# Substitutions at a nanobody interface with a predicted amidohydrolase

The target was a predicted amidohydrolase from Gammaproteobacteria, possibly one domain of the full protein: MESGKIRFALAQHKAIKGNIKENLNRHKQFCSKAAQLGADIITFPELSLTGYEPSLLNDLAIDMSSTHVHELSQFAVSNSIVVIAGCPIKSGQSKPYIGAIICHPSGEVDFYSKQYLHQGESEFCVAGSVNYFFNVNKIKIALAVCADFTEPRHQSDAFTEKAVVYLVSALISKEGFSQDSALLSRIAIKIRTPVLLSNFLGKTGDWDTAGKCSVWDKEGNAVVQGSPSEEGLTLCTIENDIIYDINFQPID

The starting binder was a 125-residue nanobody: DVQLVESGGGLVQPGGSLRLSCAASGFTSSNNIMGWFRQAPGKEREFIGAIKRLGSILYYAISERGRFTISRDNSKNTLYLQMNSLRPEDTAVYYCAASERRVAPAERPEEYEYWGQGTLVTVSS

Co-folded model of the target and the binder:
């Protein structure tokens, strides 16, 4: 049986409120380090380019013509790494999506829109209605943005499509981390698939975020967990459902 | 130029199954996307799902929740839609769409350059 091998970098960073340019510069630093460490893919938290700022979503929303998308795409190509970054995305409606930008080494760029909104978010954004699955090194990945992972249908769709990794970009507070990590562990067991979490560090949008980018194996065991206090990358390699070469690398 | 020809539509009873095909020709780039939309009478076109040729990138509308399966045979440049457990509400003209440009968001019909003429599916007792 042919199998793929993929090395993940799960970023935890402190976002600067509403400042896409400064956040993008920080993203490039993380991406460079991930590439040096042999990562095939780097994933940032929910709304990583803007911070969690519901009242700013409409003003900060981008589309495919954005120079920020172009810059991320060029970085993904030149470093042979998939980059997943969070940003509000224009919907053609009065309110934007909470989006993820997926920049592939081939030069392809995809958008994914958060499908399930946290309570109160519907005042500022609209829900996406389209699942997104992609392959890296023959490994099929399902992408989830924060509250997406709390919805059984989002989880079961990943199982039905035979995703090998359930990759989550989120905002999880220090207060909520114990409960959310228990849920993420149960999801890994339920869908028989590793679950990978990229989370914010520090304060964003009145949330005090937990860091602790984490990896759960398909038995629900947390096999690596990042720092609660340092910006950096949680790293793992997945091959044939085996997770190895795990560590956390601080980034100053 | 790119041509898309849908086939396989017809009349089917509720609970039945149908398989649609879309044969594509004339792509000049191996980096392309093909997708299915449908349009019921008096409604706007509704996205069903799409597959990019490279990277096996797959988009599905969540309203289809496992009843519909999209697949693509790259050697024949043919996109398929397997529809199961059909309901009267699935009655629509089903359209194949394609593009050789970047398409994002994939569910927006305006992002697709090429369209077939459509194939009618009627679900009725």
């Amino acid at each position: 049986m042919e199998s793929g091998k993929i090395r993940f970098a799960l970023a935890q960073h402190k976002a600067i409120k509403g400042n896409i340019k400064e956040n993008l510069n920080r993203h490039k630093q993380f991406c460079s380090k991930a590439a040096q460490l042999g990562a095939d893919i780097i994933t940032f938290p929910e709304l990583s380019l803007t911070g969690y700022e519901p009242s700013l979503l409409n003003d900060l929303a981008i589309d495919m013509s954005s120079t920020h998308v172009h810059e991320l795409s060029q970085f993904a190509v030149s470093n042979s790494i998939v980059v997943i970054a969070g940003c509000p995305i224009k919907s053609g409606q009065s309110k934007p999506y909470i989006g993820a930008i997926i920049c592939h080494p081939s030069g392809e760029v995809d958008f994914y829109s958060k499908q399930y909104l946290h309570q109160g978010e519907s005042e500022f954004c609209v829900a996406g209605s389209v699942n997104y699955f992609f392959n890296v090194n023959k490994i099929k990945i399902a992408l989830a943005v924060c509250a997406d992972f709390t919805e059984p249908r989002h989880q079961s769709d990943a199982f039905t499509e035979k995703a090998v990794v359930y990759l989550v970009s989120a905002l999880i507070s220090k207060e909520g981390f114990s409960q959310d990590s228990a849920l993420l562990s149960r999801i890994a067991i339920k869908i028989r698939t590793p679950v990978l979490l990229s989370n914010f560090l520090g304060k964003t949008g009145d949330w005090d975020t937990a860091g602790k980018c984490s990896v759960w194996d398909k038995e629900g065991n947390a096999v690596v967990q990042g720092s609660p206090s340092e910006e950096g990358l949680t790293l793992c390699t997945i091959e044939n459902d085996i997770i190895y070469d795990i560590n956390f690398q601080p980034i100053d | 130029d790119v041509q898309l020809v849908e086939s396989g539509g017809g009349l089917v009873q509720p609970g039945g199954s149908l398989r649609l095909s879309c044969a594509a020709s004339g792509f000049t780039s191996s980096n392309n996307i093909m997708g299915w939309f449908r349009q019921a009478p008096g409604k706007e076109r509704e996205f069903i799902g799409a597959i990019k040729r490279l990277g096996s990138i797959l988009y599905y509308a969540i309203s289809e929740r496992g009843r519909f399966t999209i697949s693509r045979d790259n050697s024949k440049n043919t996109l398929y839609l397997q529809m199961n457990s059909l309901r009267p509400e699935d009655t629509a003209v089903y359209y194949c769409a394609a593009s050789e440009r970047r398409v994002a968001p994939a569910e927006r019909p305006e992002e697709y350059e090429y369209w077939g003429q459509g194939t009618l599916v009627t679900v009725s007792s």

Residues are numbered sequentially along each chain, not by an antibody scheme. The site lay mainly on target strands. The binder's CDR2 and adjoining framework formed backbone hydrogen bonds with target S129, N131, F133 and N135. CDR2 also faced the target's acidic E108 and D110, while CDR3 reached target V109, F111 and V130.

All structures and binding changes described here were predicted by computation, not observed in experiments. Each candidate was built from and compared with the template, the best design up to that point.

## 1. S56M and R102L

In CDR2, S56 only grazed target F133, F134 and N135. In CDR3, R102 lay against target V109 and hydrogen-bonded to target S73 and the G107 backbone.

Predicted binding was weaker, and the template was kept. The candidate could not be placed reliably on the target. Leucine cannot make arginine's side-chain hydrogen bonds, a plausible cost, although S56M may have contributed.

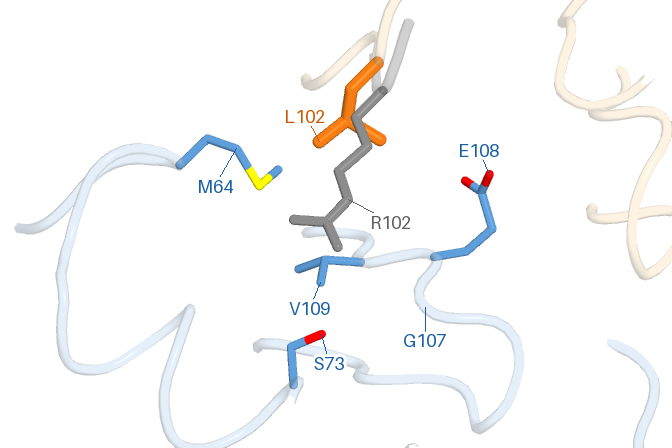
R102L is shown with the old side chain in gray, the new one in orange, and target residues including S73, G107 and V109 in blue. Each close-up shows one of several predicted models, with close polar atoms joined by dashes; a bond that most other predictions lack is treated as absent in the text.

## 2. E107Y and R108S

Both substitutions lay in CDR3, where E107 rested on target V130 and R108 brushed target S91 and G92.

The pair was predicted to diminish binding greatly and was dropped. No dependable binding geometry emerged, and the modest original contacts did not explain so large a loss.

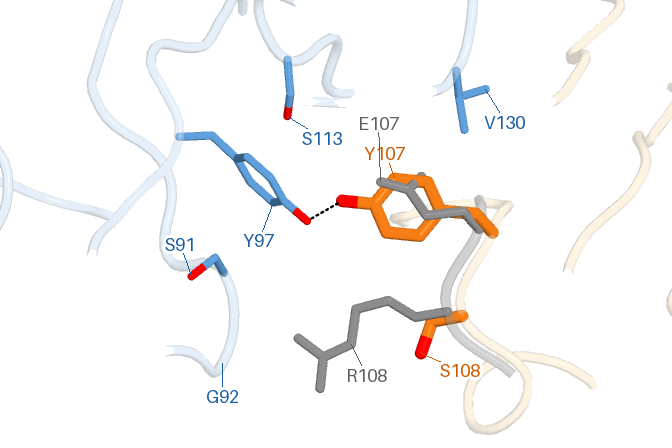
E107Y and R108S are shown with target S91, G92, Y97 and V130.

## 3. I57T

The CDR2 residue I57 packed against target H104, Y132 and F134.

Predicted affinity increased greatly, and this candidate became the template. T57 retained the contact with target Y132, while the backbones of binder G55 and I62 gained hydrogen bonds to target N135 and R153, respectively. Threonine keeps the β-branched shape that suits a strand but is smaller and more polar. It may have let the surrounding backbone settle more closely against the target.

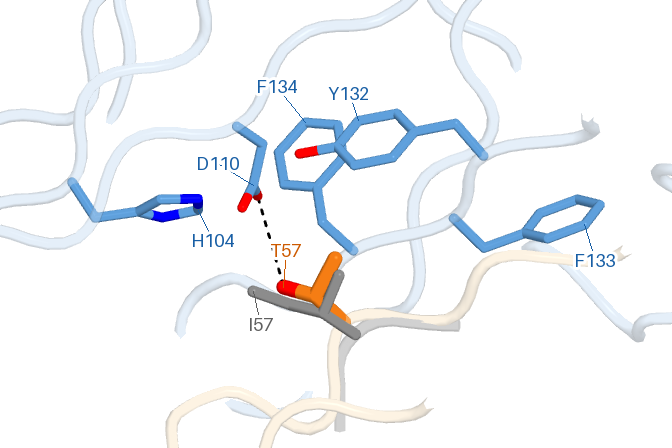
I57T is shown with target H104, D110, Y132 and F134.

## 4. K52E and L58I

In CDR2, K52 formed salt bridges with target E108 and D110. L58 paired its backbone with that of target F133 and touched target F133 and E161.

This was a far poorer predicted binder, with no reliable pose, and it was discarded. Glutamate at position 52 would face the target's carboxylates, so repulsion was the likeliest cause, though L58I was not tested separately.

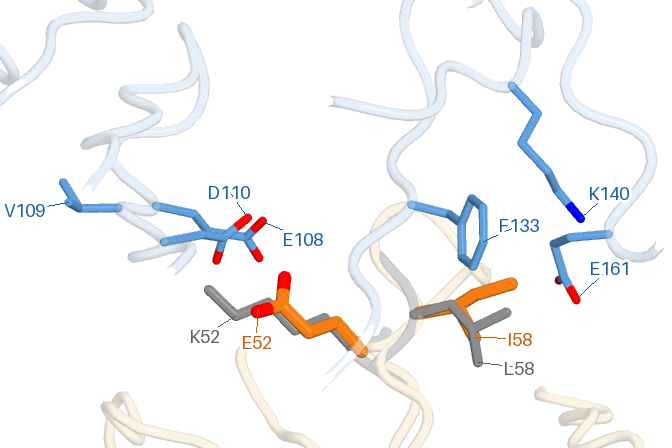
K52E and L58I are shown with target E108, D110, F133 and E161.

## 5. G55L and T57I

The backbone of CDR2 residue G55 hydrogen-bonded to target N135, and nearby T57 contacted target Y132.

Predicted binding was much weaker, so the template stood. Both new side chains pressed on target H104, I57 still met target Y132, and the bond from position 55 disappeared. Binder R102 also lost its bond to target S73. Undoing I57T could account for much of the decline, leaving the effect of G55L uncertain.

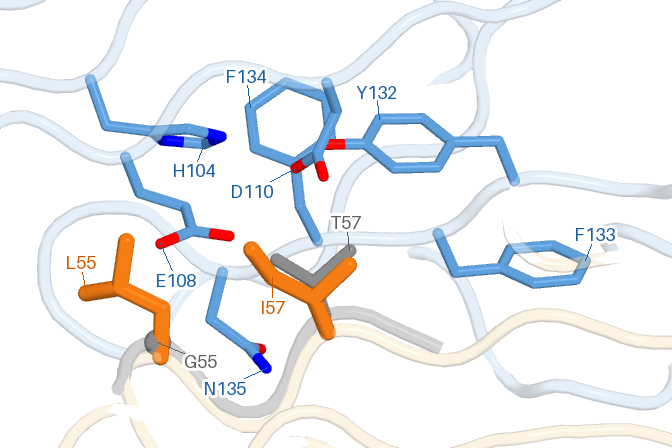
G55L and T57I are shown with target H104, Y132 and N135.

## 6. K52F and G55Y

Aromatic residues replaced K52, the charge partner of target E108 and D110, and G55, whose backbone bonded to target N135.

The combination was predicted to be strongly deleterious and was not retained. Its placement on the target was uncertain. Phenylalanine cannot form salt bridges, which again suggested a need for positive charge at position 52, although the added bulk at either position may also have mattered.

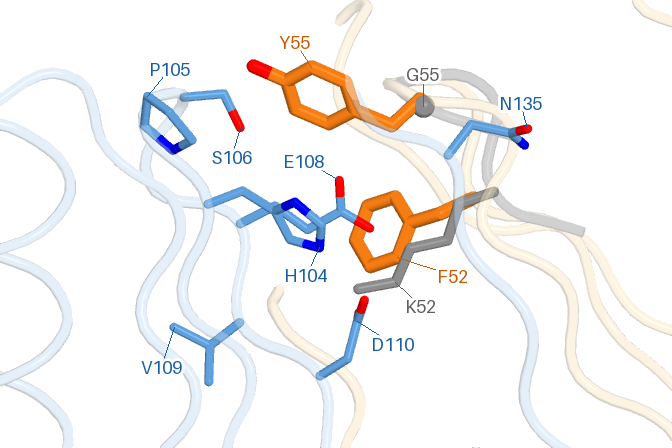
K52F and G55Y are shown with target H104, E108, D110 and N135.

## 7. N31E and S56L

In CDR1, N31 touched and hydrogen-bonded to target E108. Binder S56 made only glancing contact with target N135.

The pair was predicted to be roughly neutral, and the template was unchanged. E31 still touched target E108, now bringing like charges together, and L56 remained peripheral. Hydrogen bonds from binder I62 to target R153 and from binder R102 to target S73 were lost. The contacts did not explain this tolerance, though solvent can screen repulsion at an interface rim.

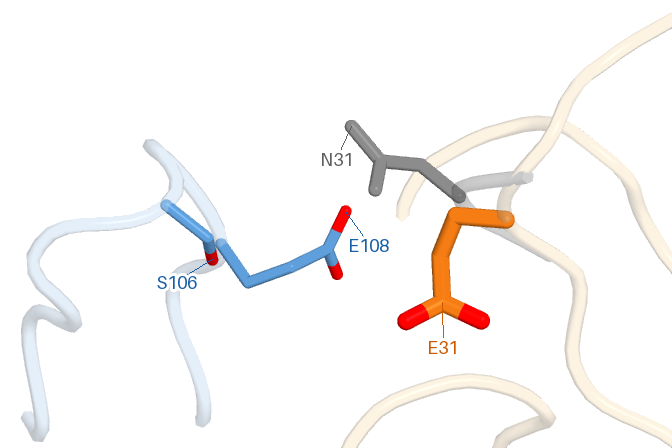
N31E is shown with target S106 and E108.

## 8. R102L

In the template, binder R102 lay across target M64 and V109 and hydrogen-bonded to target S73 and the G107 backbone.

Predicted affinity decreased, and arginine was kept. L102 held only the contact with target M64, and binder Y59 lost its hydrogen bond to target D110. This single substitution suggested that the position benefits from arginine's combination of a long aliphatic stem for packing and a polar tip for hydrogen bonding.

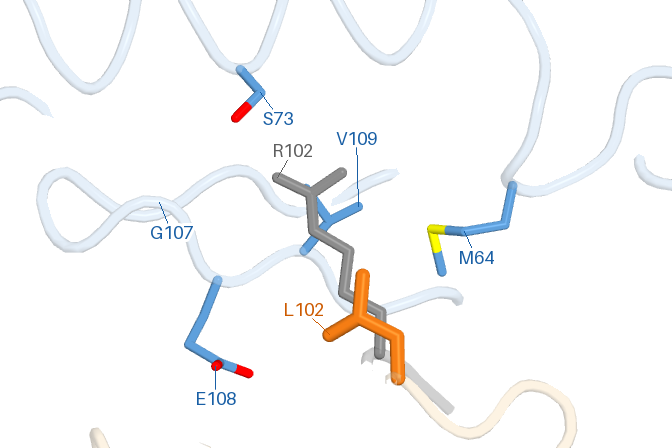
R102L is shown with target M64, S73, G107 and V109.

## 9. Y59H and R108K

In CDR2, Y59 hydrogen-bonded to target D110 and packed against target V130 and Y132. Binder R108 bonded to the backbone of target S91.

Predicted binding was far weaker, and neither substitution was kept. No trustworthy pose was available. Both replacements shorten the side chain and may have left polar partners out of reach, but their effects could not be separated.

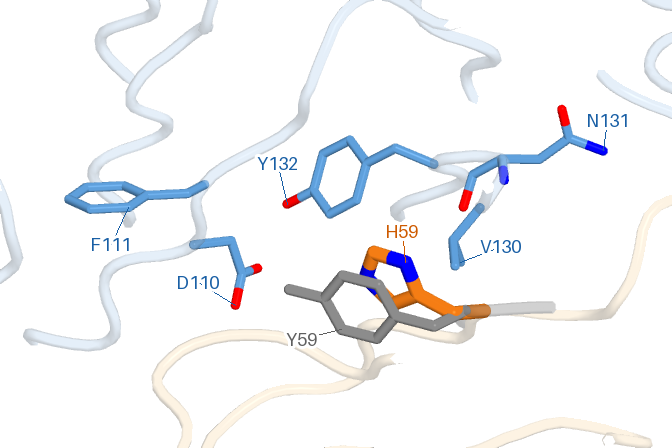
Y59H is shown with target D110, V130 and Y132.

## 10. K52R and P105F

Binder K52 bridged target E108 and D110, whereas P105 in CDR3 had no persistent target contact.

The pair was predicted to boost binding, and both substitutions entered the template. R52 preserved the salt bridges and packed against target E108, while F105 reached target I89 and Y97. Binder R108 gained a hydrogen bond to target Y97, although binder I62 lost its backbone bond to target S129 and binder R65 left target D157. The new hydrophobic packing was a plausible source of the gain, but this candidate did not isolate it.

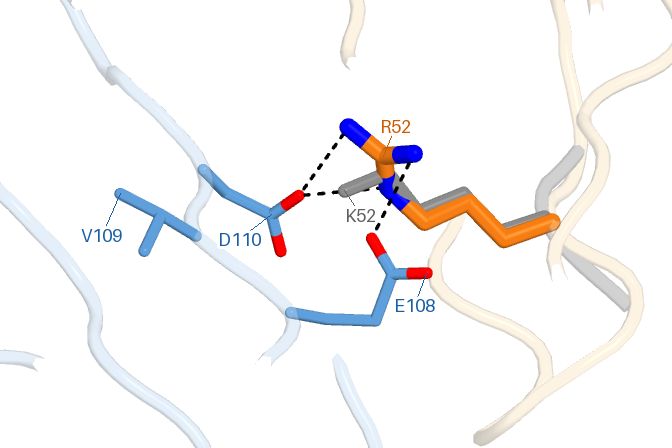
K52R is shown with target E108, V109 and D110.

## 11. R102Y and E111Q

Binder R102 contacted target M64 and V109 and bonded to the target G107 backbone. E111, also in CDR3, had no lasting partner on the target.

The candidate was a poorer predicted binder and was set aside. Y102 kept the packing but bonded to the target V109 backbone instead, and Q111 stayed unengaged. Binder I62 and R65 gained contacts, while packing was lost between binder R52 and target E108 and between binder A104 and target F111. The rigid ring may have shifted the interface, though E111Q could have contributed.

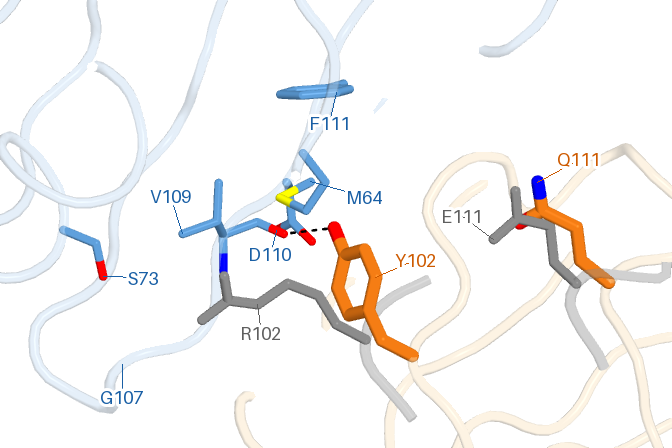
R102Y and E111Q are shown with target M64, G107, V109 and F111.

## 12. R52Y and E107H

Binder R52 formed salt bridges with target E108 and D110, and binder E107 leaned on target V130.

Predicted affinity decreased sharply, and the template was retained. The candidate had no well-defined pose. As in candidates 4 and 6, losing the positive charge at position 52 was a likely cause, but each of these carried a second substitution.

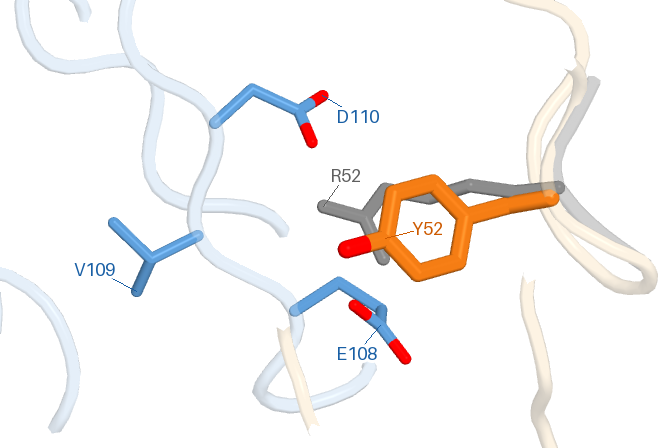
R52Y is shown with target E108, V109 and D110, with the candidate laid onto the template's pose.

## 13. S56T and E107G

The backbone of binder S56 hydrogen-bonded to target N135, while binder E107 packed against target V130.

These substitutions were predicted to be deleterious and were not carried forward. T56 merely skimmed target F133, F134 and N135, and G107 scarcely reached target V130. Glycine removes packing surface and loosens a loop, while threonine's branch may have disturbed the backbone bond. Either could explain the result.

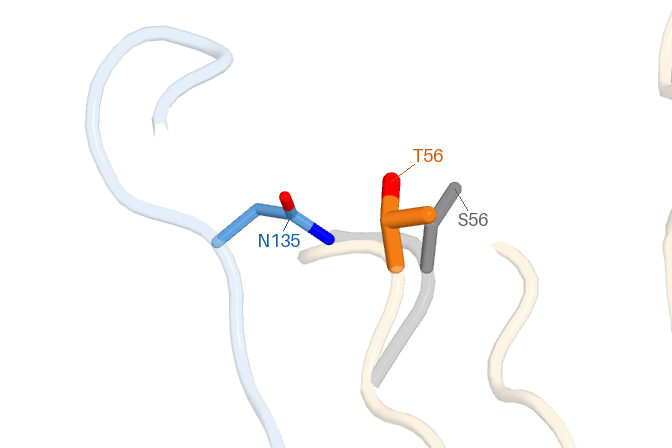
S56T is shown with target N135.

## 14. N31Q and F105N

Binder N31 touched and hydrogen-bonded to target E108, and binder F105 covered target I89 and Y97.

Predicted binding was weaker, leaving the template in place. Q31 only brushed target S106 and G107, and N105 only brushed target K90 and Y97. Binder S56 gained packing on target N135, but several CDR2 contacts were lost, including the salt bridge to target E108. A small amide probably replaced the phenyl ring poorly on a hydrophobic patch, although N31Q may have shared responsibility.

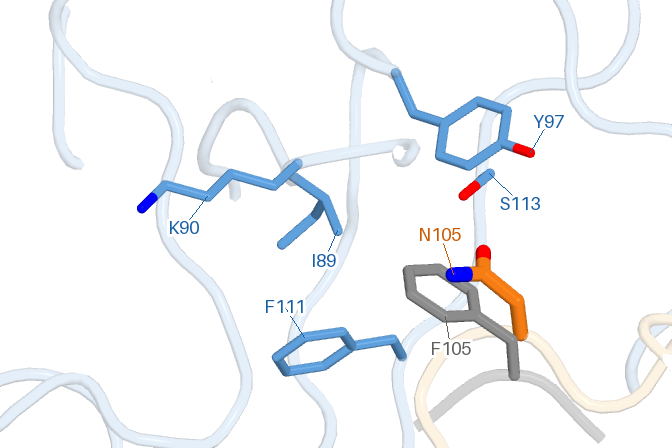
F105N is shown with target I89, K90 and Y97.

## 15. R52K and L58V

Binder R52 paired with target E108 and D110. Binder L58 bonded backbone to backbone with target F133 and packed against target F133 and E161.

The pair was predicted to be beneficial, and the candidate became the template. K52 kept the salt bridges and added a hydrogen bond to the target V109 backbone. V58 gave up its packing but held its backbone bond. In the framework, I62 met target Q115 and regained its bond to target S129, and R65 returned to target D157. Valine's small size and strand preference may have improved the fit, as may lysine's added bond.

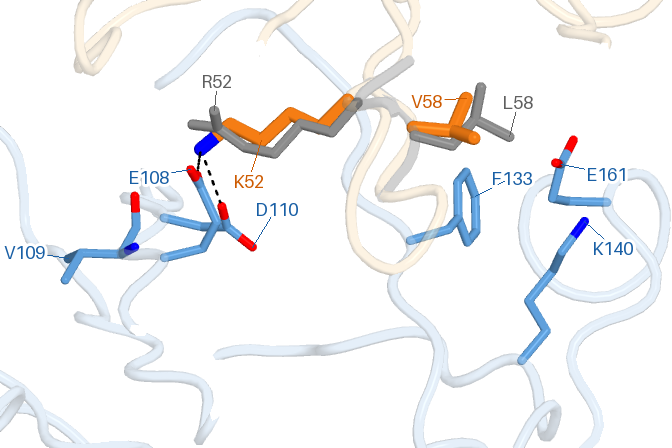
R52K and L58V are shown with target E108, V109, D110, F133 and E161.

## 16. G55R

Binder G55 engaged target N135 through a backbone hydrogen bond.

Predicted affinity was essentially unchanged, and glycine stayed. R55 kept that bond, touched target H104, hydrogen-bonded to target S106 and formed a salt bridge with target E108. However, binder N31 lost its bond to target E108, and binder Y60 lost contact with target F133. The position evidently had room for a large side chain, but these losses and the cost of immobilizing arginine may have offset the gains.

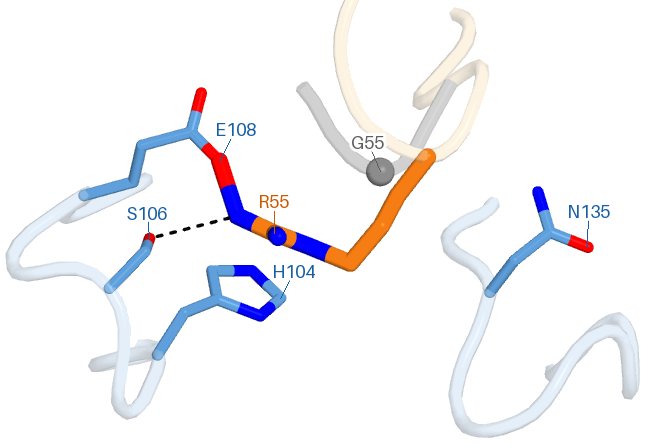
G55R is shown with target H104, S106, E108 and N135.

## 17. R102Y and V103L

Binder R102 rested on target M64 and V109 and bonded to the target G107 backbone. Its CDR3 neighbor V103 lightly touched target M64.

The pair was predicted to diminish binding and was not adopted. Neither new residue held a steady target contact. Binder Y59 gained a bond to target D110, but binder A104 left target M64 and binder N31 lost its bond to target E108. This part of CDR3 probably sat less well without arginine, though V103L may have played a part.

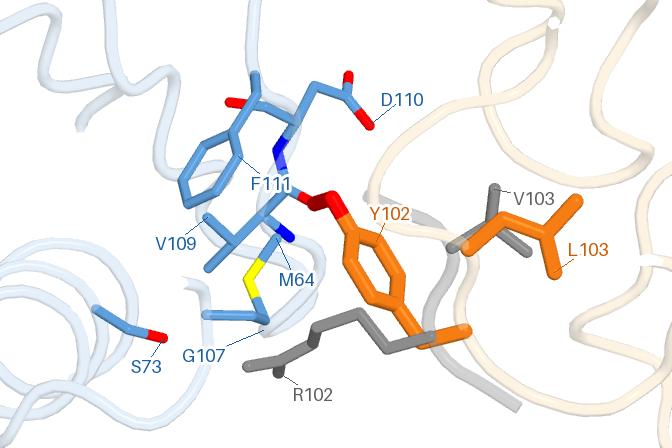
R102Y and V103L are shown with target M64, G107, V109 and F111.

## The final design

Candidate 15 was the best overall and a far better predicted binder than the start. It carried I57T, L58V and P105F, with position 52 restored to lysine, and its interface was modelled with confidence.

Final sequence: DVQLVESGGGLVQPGGSLRLSCAASGFTSSNNIMGWFRQAPGKEREFIGAIKRLGSTVYYAISERGRFTISRDNSKNTLYLQMNSLRPEDTAVYYCAASERRVAFAERPEEYEYWGQGTLVTVSS

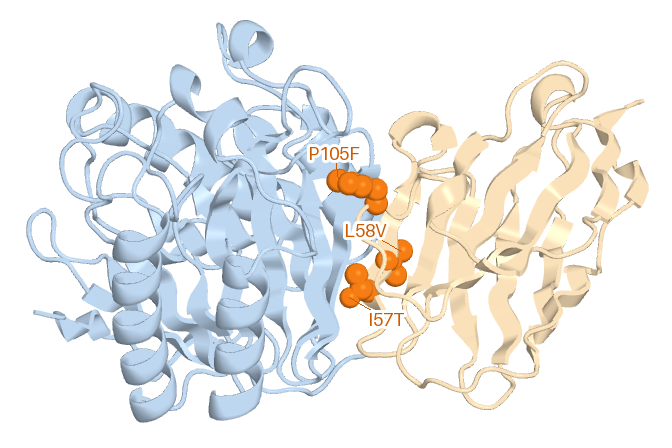
The final complex is shown with the target in pale blue, the binder in pale orange, and the side chains changed by I57T, L58V and P105F as orange spheres.

## What this target wants from a binder

The predictions favored backbone pairing of binder positions 58, 60 and 62 with target F133, N131 and S129, supported by compact side chains in CDR2. The clearest preference was for threonine over isoleucine at 57. In the final model, T57 packed against target Y132 and F134 and hydrogen-bonded to target D110. Valine suited position 58, although it was tested only in a pair.

Around this segment, the predictions favored lysine or arginine at 52, facing target E108 and D110, and arginine at 102, spanning target M64, V109 and the G107 backbone. Paired substitutions also supported phenylalanine at 105, against target I89 and Y97, and the retention of binder Y59, E107 and R108.

The models argued against acidic or aromatic residues at 52, isoleucine at 57, and leucine or probably tyrosine at 102. Binder positions 31, 55 and 56 tolerated some substitutions, but even the added contacts of R55 did not increase predicted affinity.